Side-chain swaps in a minibinder for a bacterial lipoyl-binding domain-containing protein

The surface that the binder covered on this bacterial lipoyl-binding domain-containing protein comprised an exposed strand, an adjoining loop, and two helical stretches bearing methionines and other nonpolar side chains. Charged residues lay among them.

Target sequence: MTVEEIHYKRSRFSTRLLENRLYTAGHSWLEHEEDDLWRIGFTKFAVRMLGEIVELGYETSTGAKVETGQVIGWTEGFKAVTDIFSPLTGRFEGFNPAVEGQVTLLTSDPYGKGWLFKIRGRPGEDCLDVQGYVTLLDTTIDKMLGQRHE

Starting binder, 82 residues: MAFLRYLGDELERYEKDGKPYLRASNEKKGYALLIDLSVNPPTAVFAKRDENGDYKPVDDFKQKVTSVEVDKNGKVTVNLEI

Computed backbone of the complex, before any changes:
Amino acid sequence: MTVEEIHYKRSRFSTRLLENRLYTAGHSWLEHEEDDLWRIGFTKFAVRMLGEIVELGYETSTGAKVETGQVIGWTEGFKAVTDIFSPLTGRFEGFNPAVEGQVTLLTSDPYGKGWLFKIRGRPGEDCLDVQGYVTLLDTTIDKMLGQRHE
Amino acid sequence: MAFLRYLGDELERYEKDGKPYLRASNEKKGYALLIDLSVNPPTAVFAKRDENGDYKPVDDFKQKVTSVEVDKNGKVTVNLEI
């Protein structure tokens, strides 16, 4: 069977990444399910920057039209709070009910059971494949460590 | 591009090795941002309060500070870009 994940490591950060998913500069992943339905969650890097996730707020509901870049909610970790942006234009299909009952899944299993929401639509133009996200992580981490790139 | 908001309840200016800093702390959570004001834009590292009550960085990840705000109730908001 084809290997579906890679192991990424740079400095004191490591993660698995899934080869068949798309990623965003906002550090979310998109997994195609069927037709135009997409499942979205946080990458481990996003979880690292937010800290242990403790709360979500919802600013949209199932059936709402959403556009790429639209704020659809917010999340709070121990380190920080951030907005949740839609990575797709389409219709919102709901938040993960398992997370509503156990928010810790976002931290403990961000690529699996800790998925965040689904949208029926088309991914935005700026979505990255796994190698594009690796490049983004390299650049981001080097910048945060104060290393220069030319 | 990702943007983060840090929420604190106390803000203190101090100096370290002759350089100006801000510490934006959340005393209930025991976390702080240590903000280096000697560079432009300022940069912040995340810190955790140790057993002695001192805030120590948890890693070397520096985040760009775009603003620091204190409201009338003393709540501190630090806006960050990563």

All structures and changes in binding described here were predicted by computation, and none was measured.

At the start, binder residues F3 and R5 hydrogen-bonded to the target strand at T82 and V81, and R5 also formed a salt bridge with target D83. Each later design was made from the incumbent, the best design so far, and compared with it.

The first design swapped M to N at position 1 and I to L at position 82. M1 had made a backbone hydrogen bond with target A25, while I82, on the binder's last strand, lay against target M49 and M144. Predicted affinity was far lower. N1 had no stable contact, L82 kept only M144, and the binder shifted, losing a backbone bond to M144. Neither swap could be blamed alone.

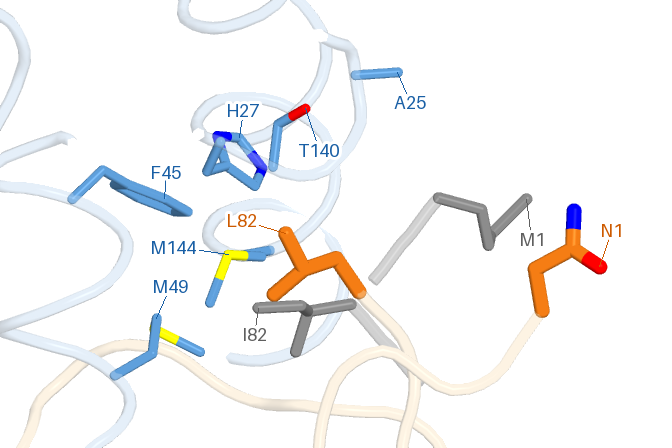
M to N at position 1 and I to L at position 82, with old side chains gray, new ones orange, and target residues including A25, M49 and M144 blue. In every panel, a dashed line is a polar contact in that particular model; only those that persist from model to model count as bonds in the text.

Next came K to A at position 62, a loop residue bonded backbone to backbone with target M144. This design ranked higher and became the incumbent. A62 kept that bond, added one to target Q147, and nestled against Q147 and R148, which binder T43 and V45 also reached. The small side chain may have allowed a closer approach in this setting.

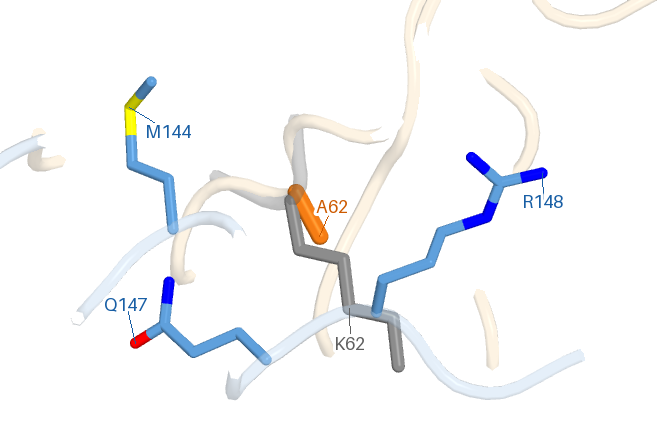
K to A at position 62, beside target M144, Q147 and R148.

Swapping Y to H at position 21 altered a strand residue that only grazed target H149. The ranking hardly moved. H21 found no lasting partner, suggesting a peripheral position.

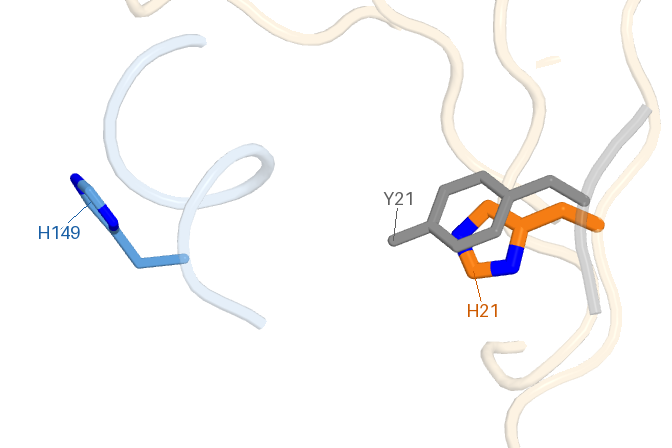
Y to H at position 21, near target H149.

The swap of K to E at position 29 reversed the charge of a loop residue that had formed a salt bridge with target E76 and leaned on F78. The design ranked lower. E29 lost the bridge and merely brushed F78, probably because its carboxylate was repelled by E76.

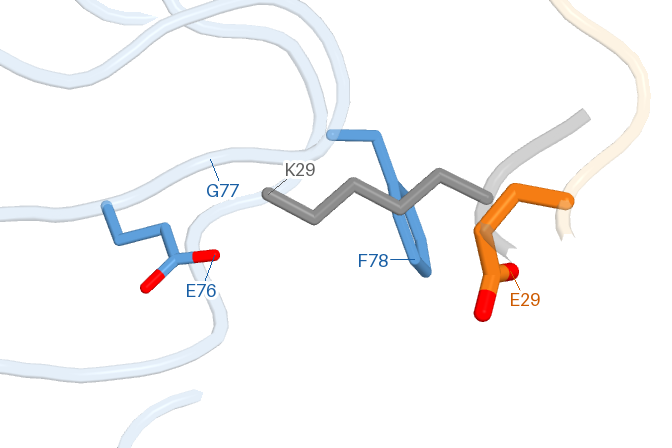
K to E at position 29, with target E76, G77 and F78.

Another design combined M to H at position 1 with A to I at position 62. In the incumbent, M1 bonded to the backbone of target G26 and touched A46, L50 and T82, while A62 bonded to target M144 and Q147. Predicted affinity was lower. H1 only skimmed target K143, and I62 touched Q147 and R148 without either hydrogen bond. Branched isoleucine may have disturbed the loop, although its effect was not isolated.

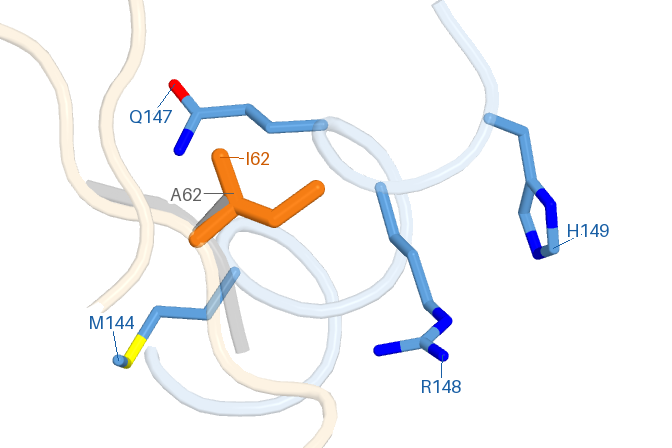
A to I at position 62, with target M144, Q147 and R148.

Changing D to W at position 60 removed a loop residue's salt bridge to target R148. The design ranked about level with the incumbent. W60 spread over target R12, F13, I141 and L145, but binder F61 lost the last two, so gains and losses plausibly cancelled.

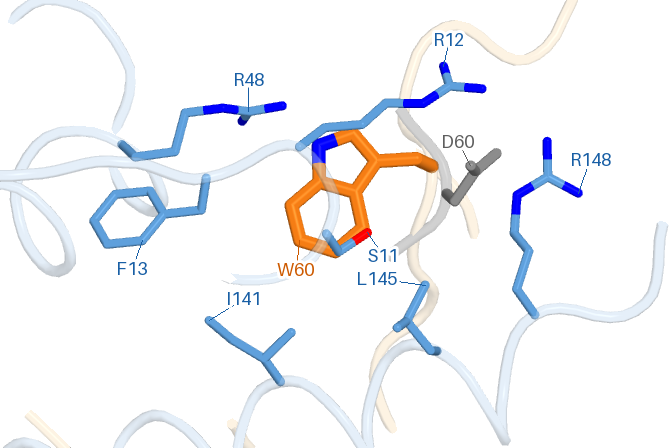
D to W at position 60, among target R12, F13, I141, L145 and R148.

On the binder's third strand, Y to T at position 31 replaced a ring that rested on target F78 and K79. Predicted affinity was higher, and T31 joined A62 in the incumbent. Threonine kept the F78 contact, while binder F46 reached F78, binder D59 formed a salt bridge with K79, and binder F61 met target R48. Removing the ring perhaps let these neighbors settle.

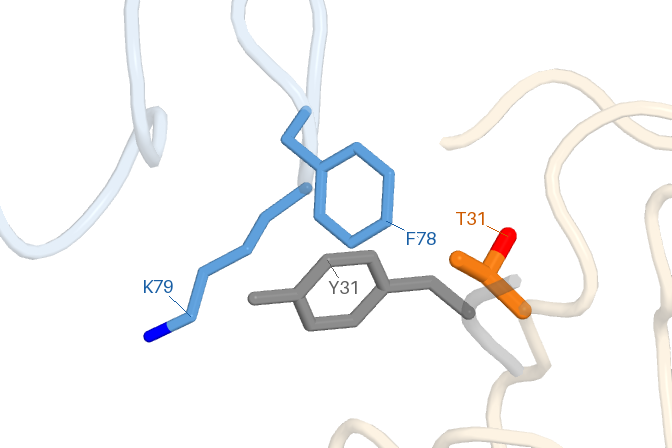
Y to T at position 31, against target F78 and K79.

The swap of A to K at position 62 then restored lysine where alanine had contacted target M144, Q147 and R148. Little changed in the ranking, and A62 stayed. K62 retained only the backbone bond to M144. Alanine's earlier advantage apparently depended on the rest of the binder, which now carried T31.

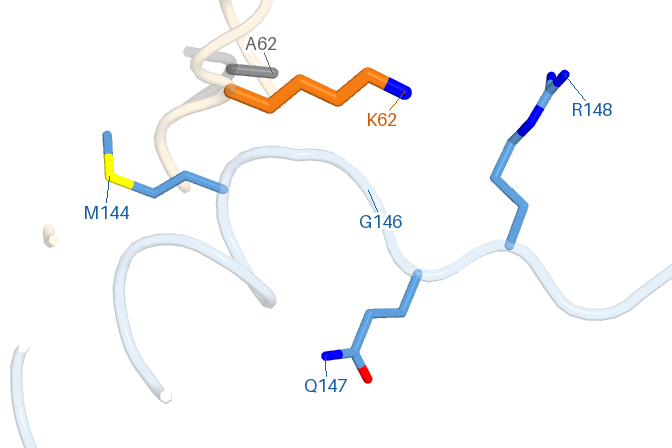
A to K at position 62, near target M144, Q147 and R148.

With M to S at position 1, the binder gave up a residue that bonded to target G26 and touched A46, M49, L50 and T82. Predicted affinity was essentially unchanged. S1 only grazed target A25, so the terminal methionine's contacts were probably worth little.

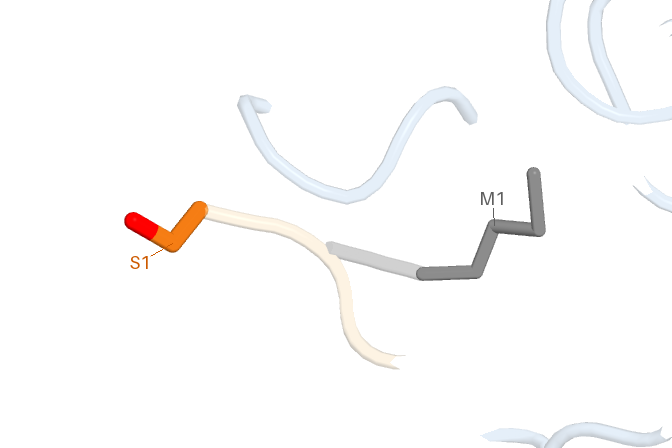
M to S at position 1, with the old binder laid onto the new pose and no target residue near enough to draw.

A related design paired M to G at position 1 with A to K at position 62, replacing those same two contacting residues together. It too ranked alongside the incumbent. G1 scarcely reached target A25 and K62 kept just its bond to target M144, echoing the single swaps.

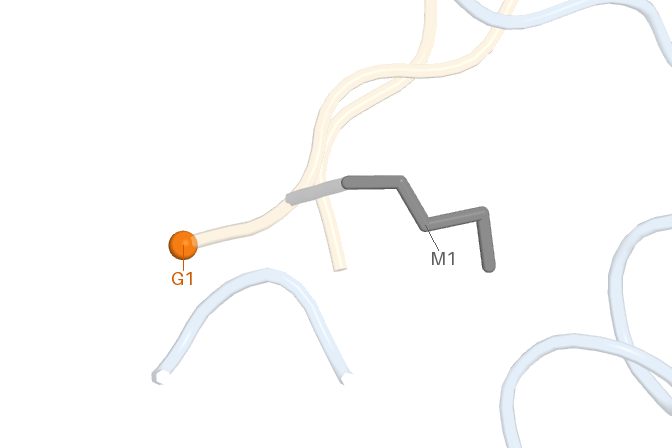
M to G at position 1, with the old binder overlaid on the new pose and no target residue within drawing range.

The next swaps were L to W at position 4 and D to Q at position 59. L4, on the first strand, had touched target M49 and A80, and loop residue D59 had formed salt bridges with target R48 and K79. This design ranked far lower. W4 lay against target A46, M49, L50 and T82, much of the ground held by binder M1, while Q59 made only a hydrogen bond to K79. Crowding, lost charge pairing or both could have been responsible.

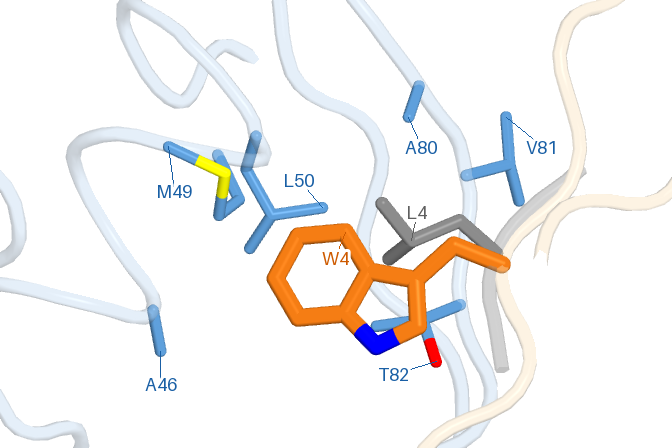
L to W at position 4, among target A46, M49, L50 and T82.

Swapping F to M at position 61 changed a loop residue that contacted target R48, M49, I141, M144 and L145. Predicted affinity stayed about the same. M61 touched target F45, M49 and M144, suggesting that a flexible nonpolar chain could stand in for the ring.

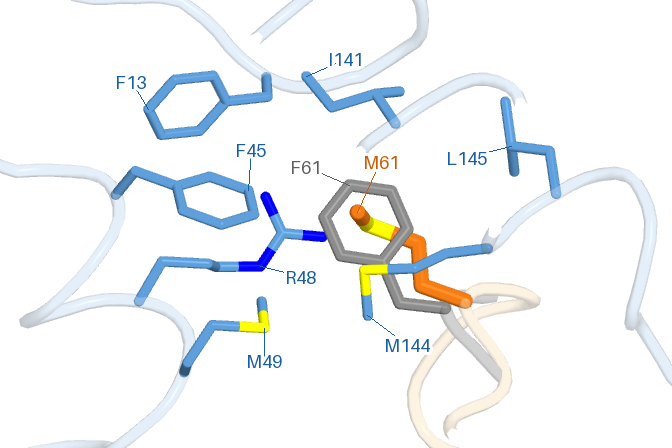
F to M at position 61, with target F45, M49, I141, M144 and L145.

F to A at position 61 cut the same ring back to a methyl group. The result ranked lower. A61 reached only target M144, and binder D59 lost both salt bridges. Unlike methionine, alanine was probably too small to fill the space between the target helices.

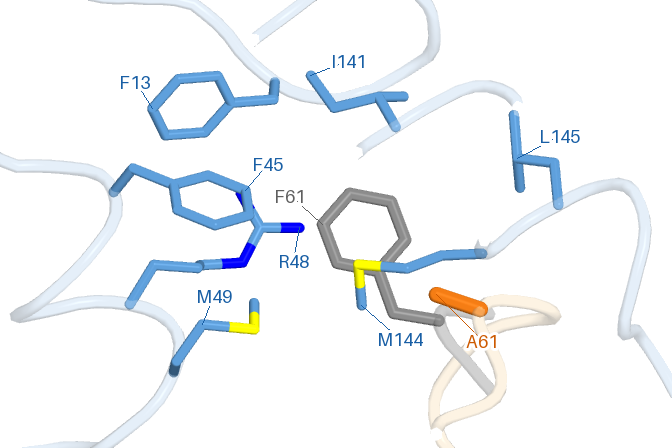
F to A at position 61, with target R48, M49, I141, M144 and L145.

The swap of I to K at position 82 put a charged side chain where isoleucine had met target M49 and M144. Lower predicted affinity followed. K82 left both methionines and only brushed target K143, likely because this nonpolar patch offered its charge no partner.

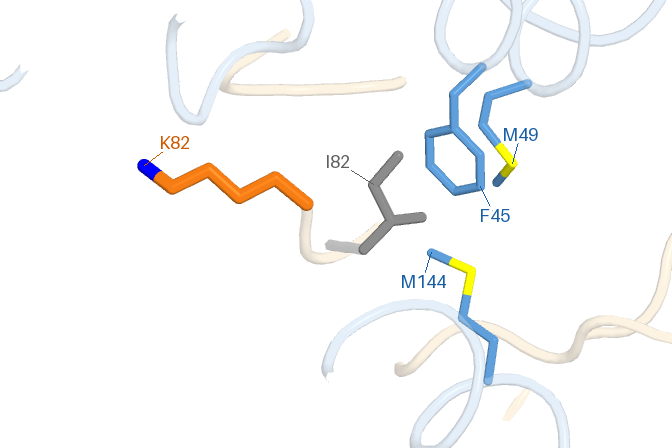
I to K at position 82, near target F45, M49 and M144.

Then M to S at position 1 was combined with A to L at position 2. M1 had covered target A46, M49, L50 and T82, whereas A2, on the first strand, hardly touched target G26. The design ranked higher and became the incumbent. S1 made a backbone bond with target A25, L2 settled against A46 and M49, and binder L4 and I82 gained target L50 and F45, respectively. Since serine alone had been neutral, leucine probably supplied the gain, perhaps by covering the nonpolar patch from a steadier position than the chain's tip.

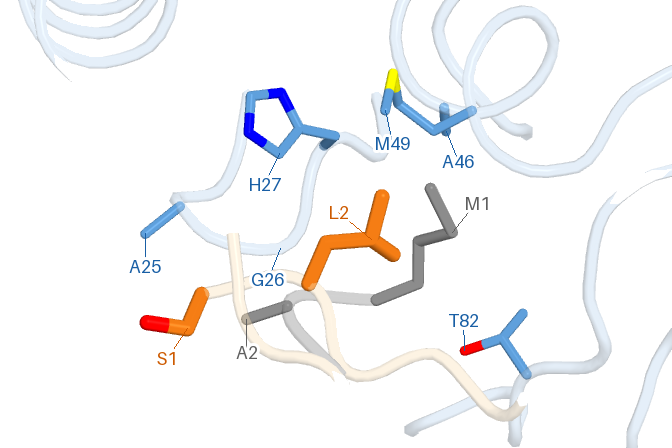
M to S at position 1 and A to L at position 2, with the old binder laid onto the new pose beside target A25, A46 and M49.

A to Y at position 62 enlarged a residue that hydrogen-bonded to target M144 and Q147. The ranking was much the same. Y62 preserved both bonds and also touched target R148, so size alone did not seem to govern this position.

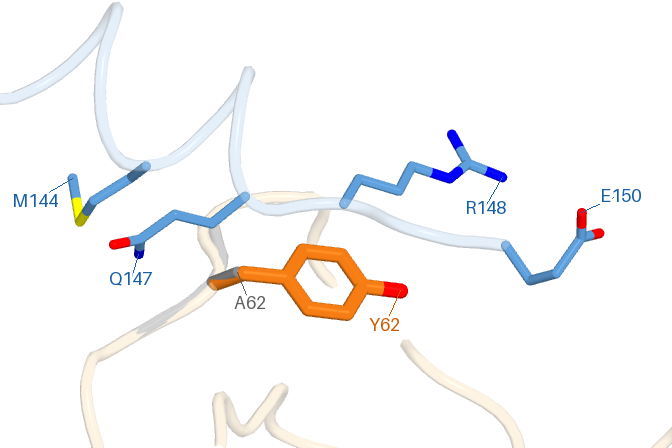
A to Y at position 62, beside target M144, Q147 and R148.

A further design swapped L to F at position 4 and D to F at position 60. L4 had contacted target M49, L50 and A80, and D60 had rested on target R148. Predicted affinity came out lower. F4 traded L50 for target T82, and F60 touched only target R12. A ring may have fitted position 4 poorly, but the two effects could not be separated.

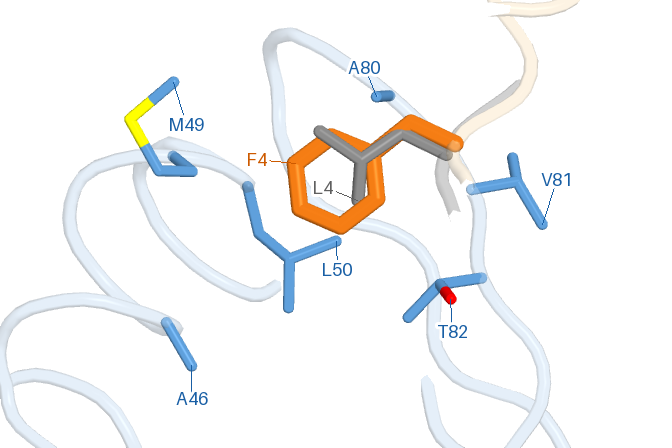
L to F at position 4, among target M49, L50, A80 and T82.

The best design overall carried S1, L2, T31 and A62. It ranked far higher than the start, and its interface was predicted with confidence.

Final binder: SLFLRYLGDELERYEKDGKPYLRASNEKKGTALLIDLSVNPPTAVFAKRDENGDYKPVDDFAQKVTSVEVDKNGKVTVNLEI

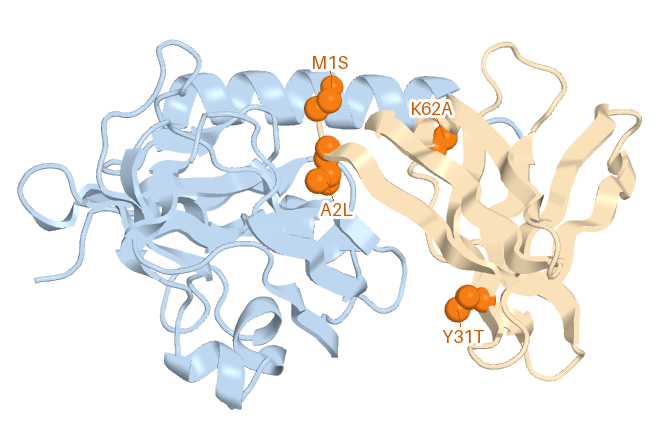
The final complex, with the target pale blue, the binder pale orange, and side chains that differ from the start as orange spheres.

The predictions favored a binder that hydrogen-bonded to the target strand through positions 3 and 5 and surrounded target M49 with nonpolar side chains: leucines at 2 and 4, phenylalanine or methionine at 61, and isoleucine at 82. Around that core, they favored lysine at 29 facing target E76, threonine over tyrosine at 31 beside target F78, and, less certainly, aspartate at 59 facing target R48. Position 1 tolerated small residues, and position 62 accepted several that kept its backbone bond to target M144. The swaps to avoid were an acid at 29, a tiny side chain at 61 and lysine at 82. Aromatic residues at 4 were also suspect, although they appeared only alongside other swaps.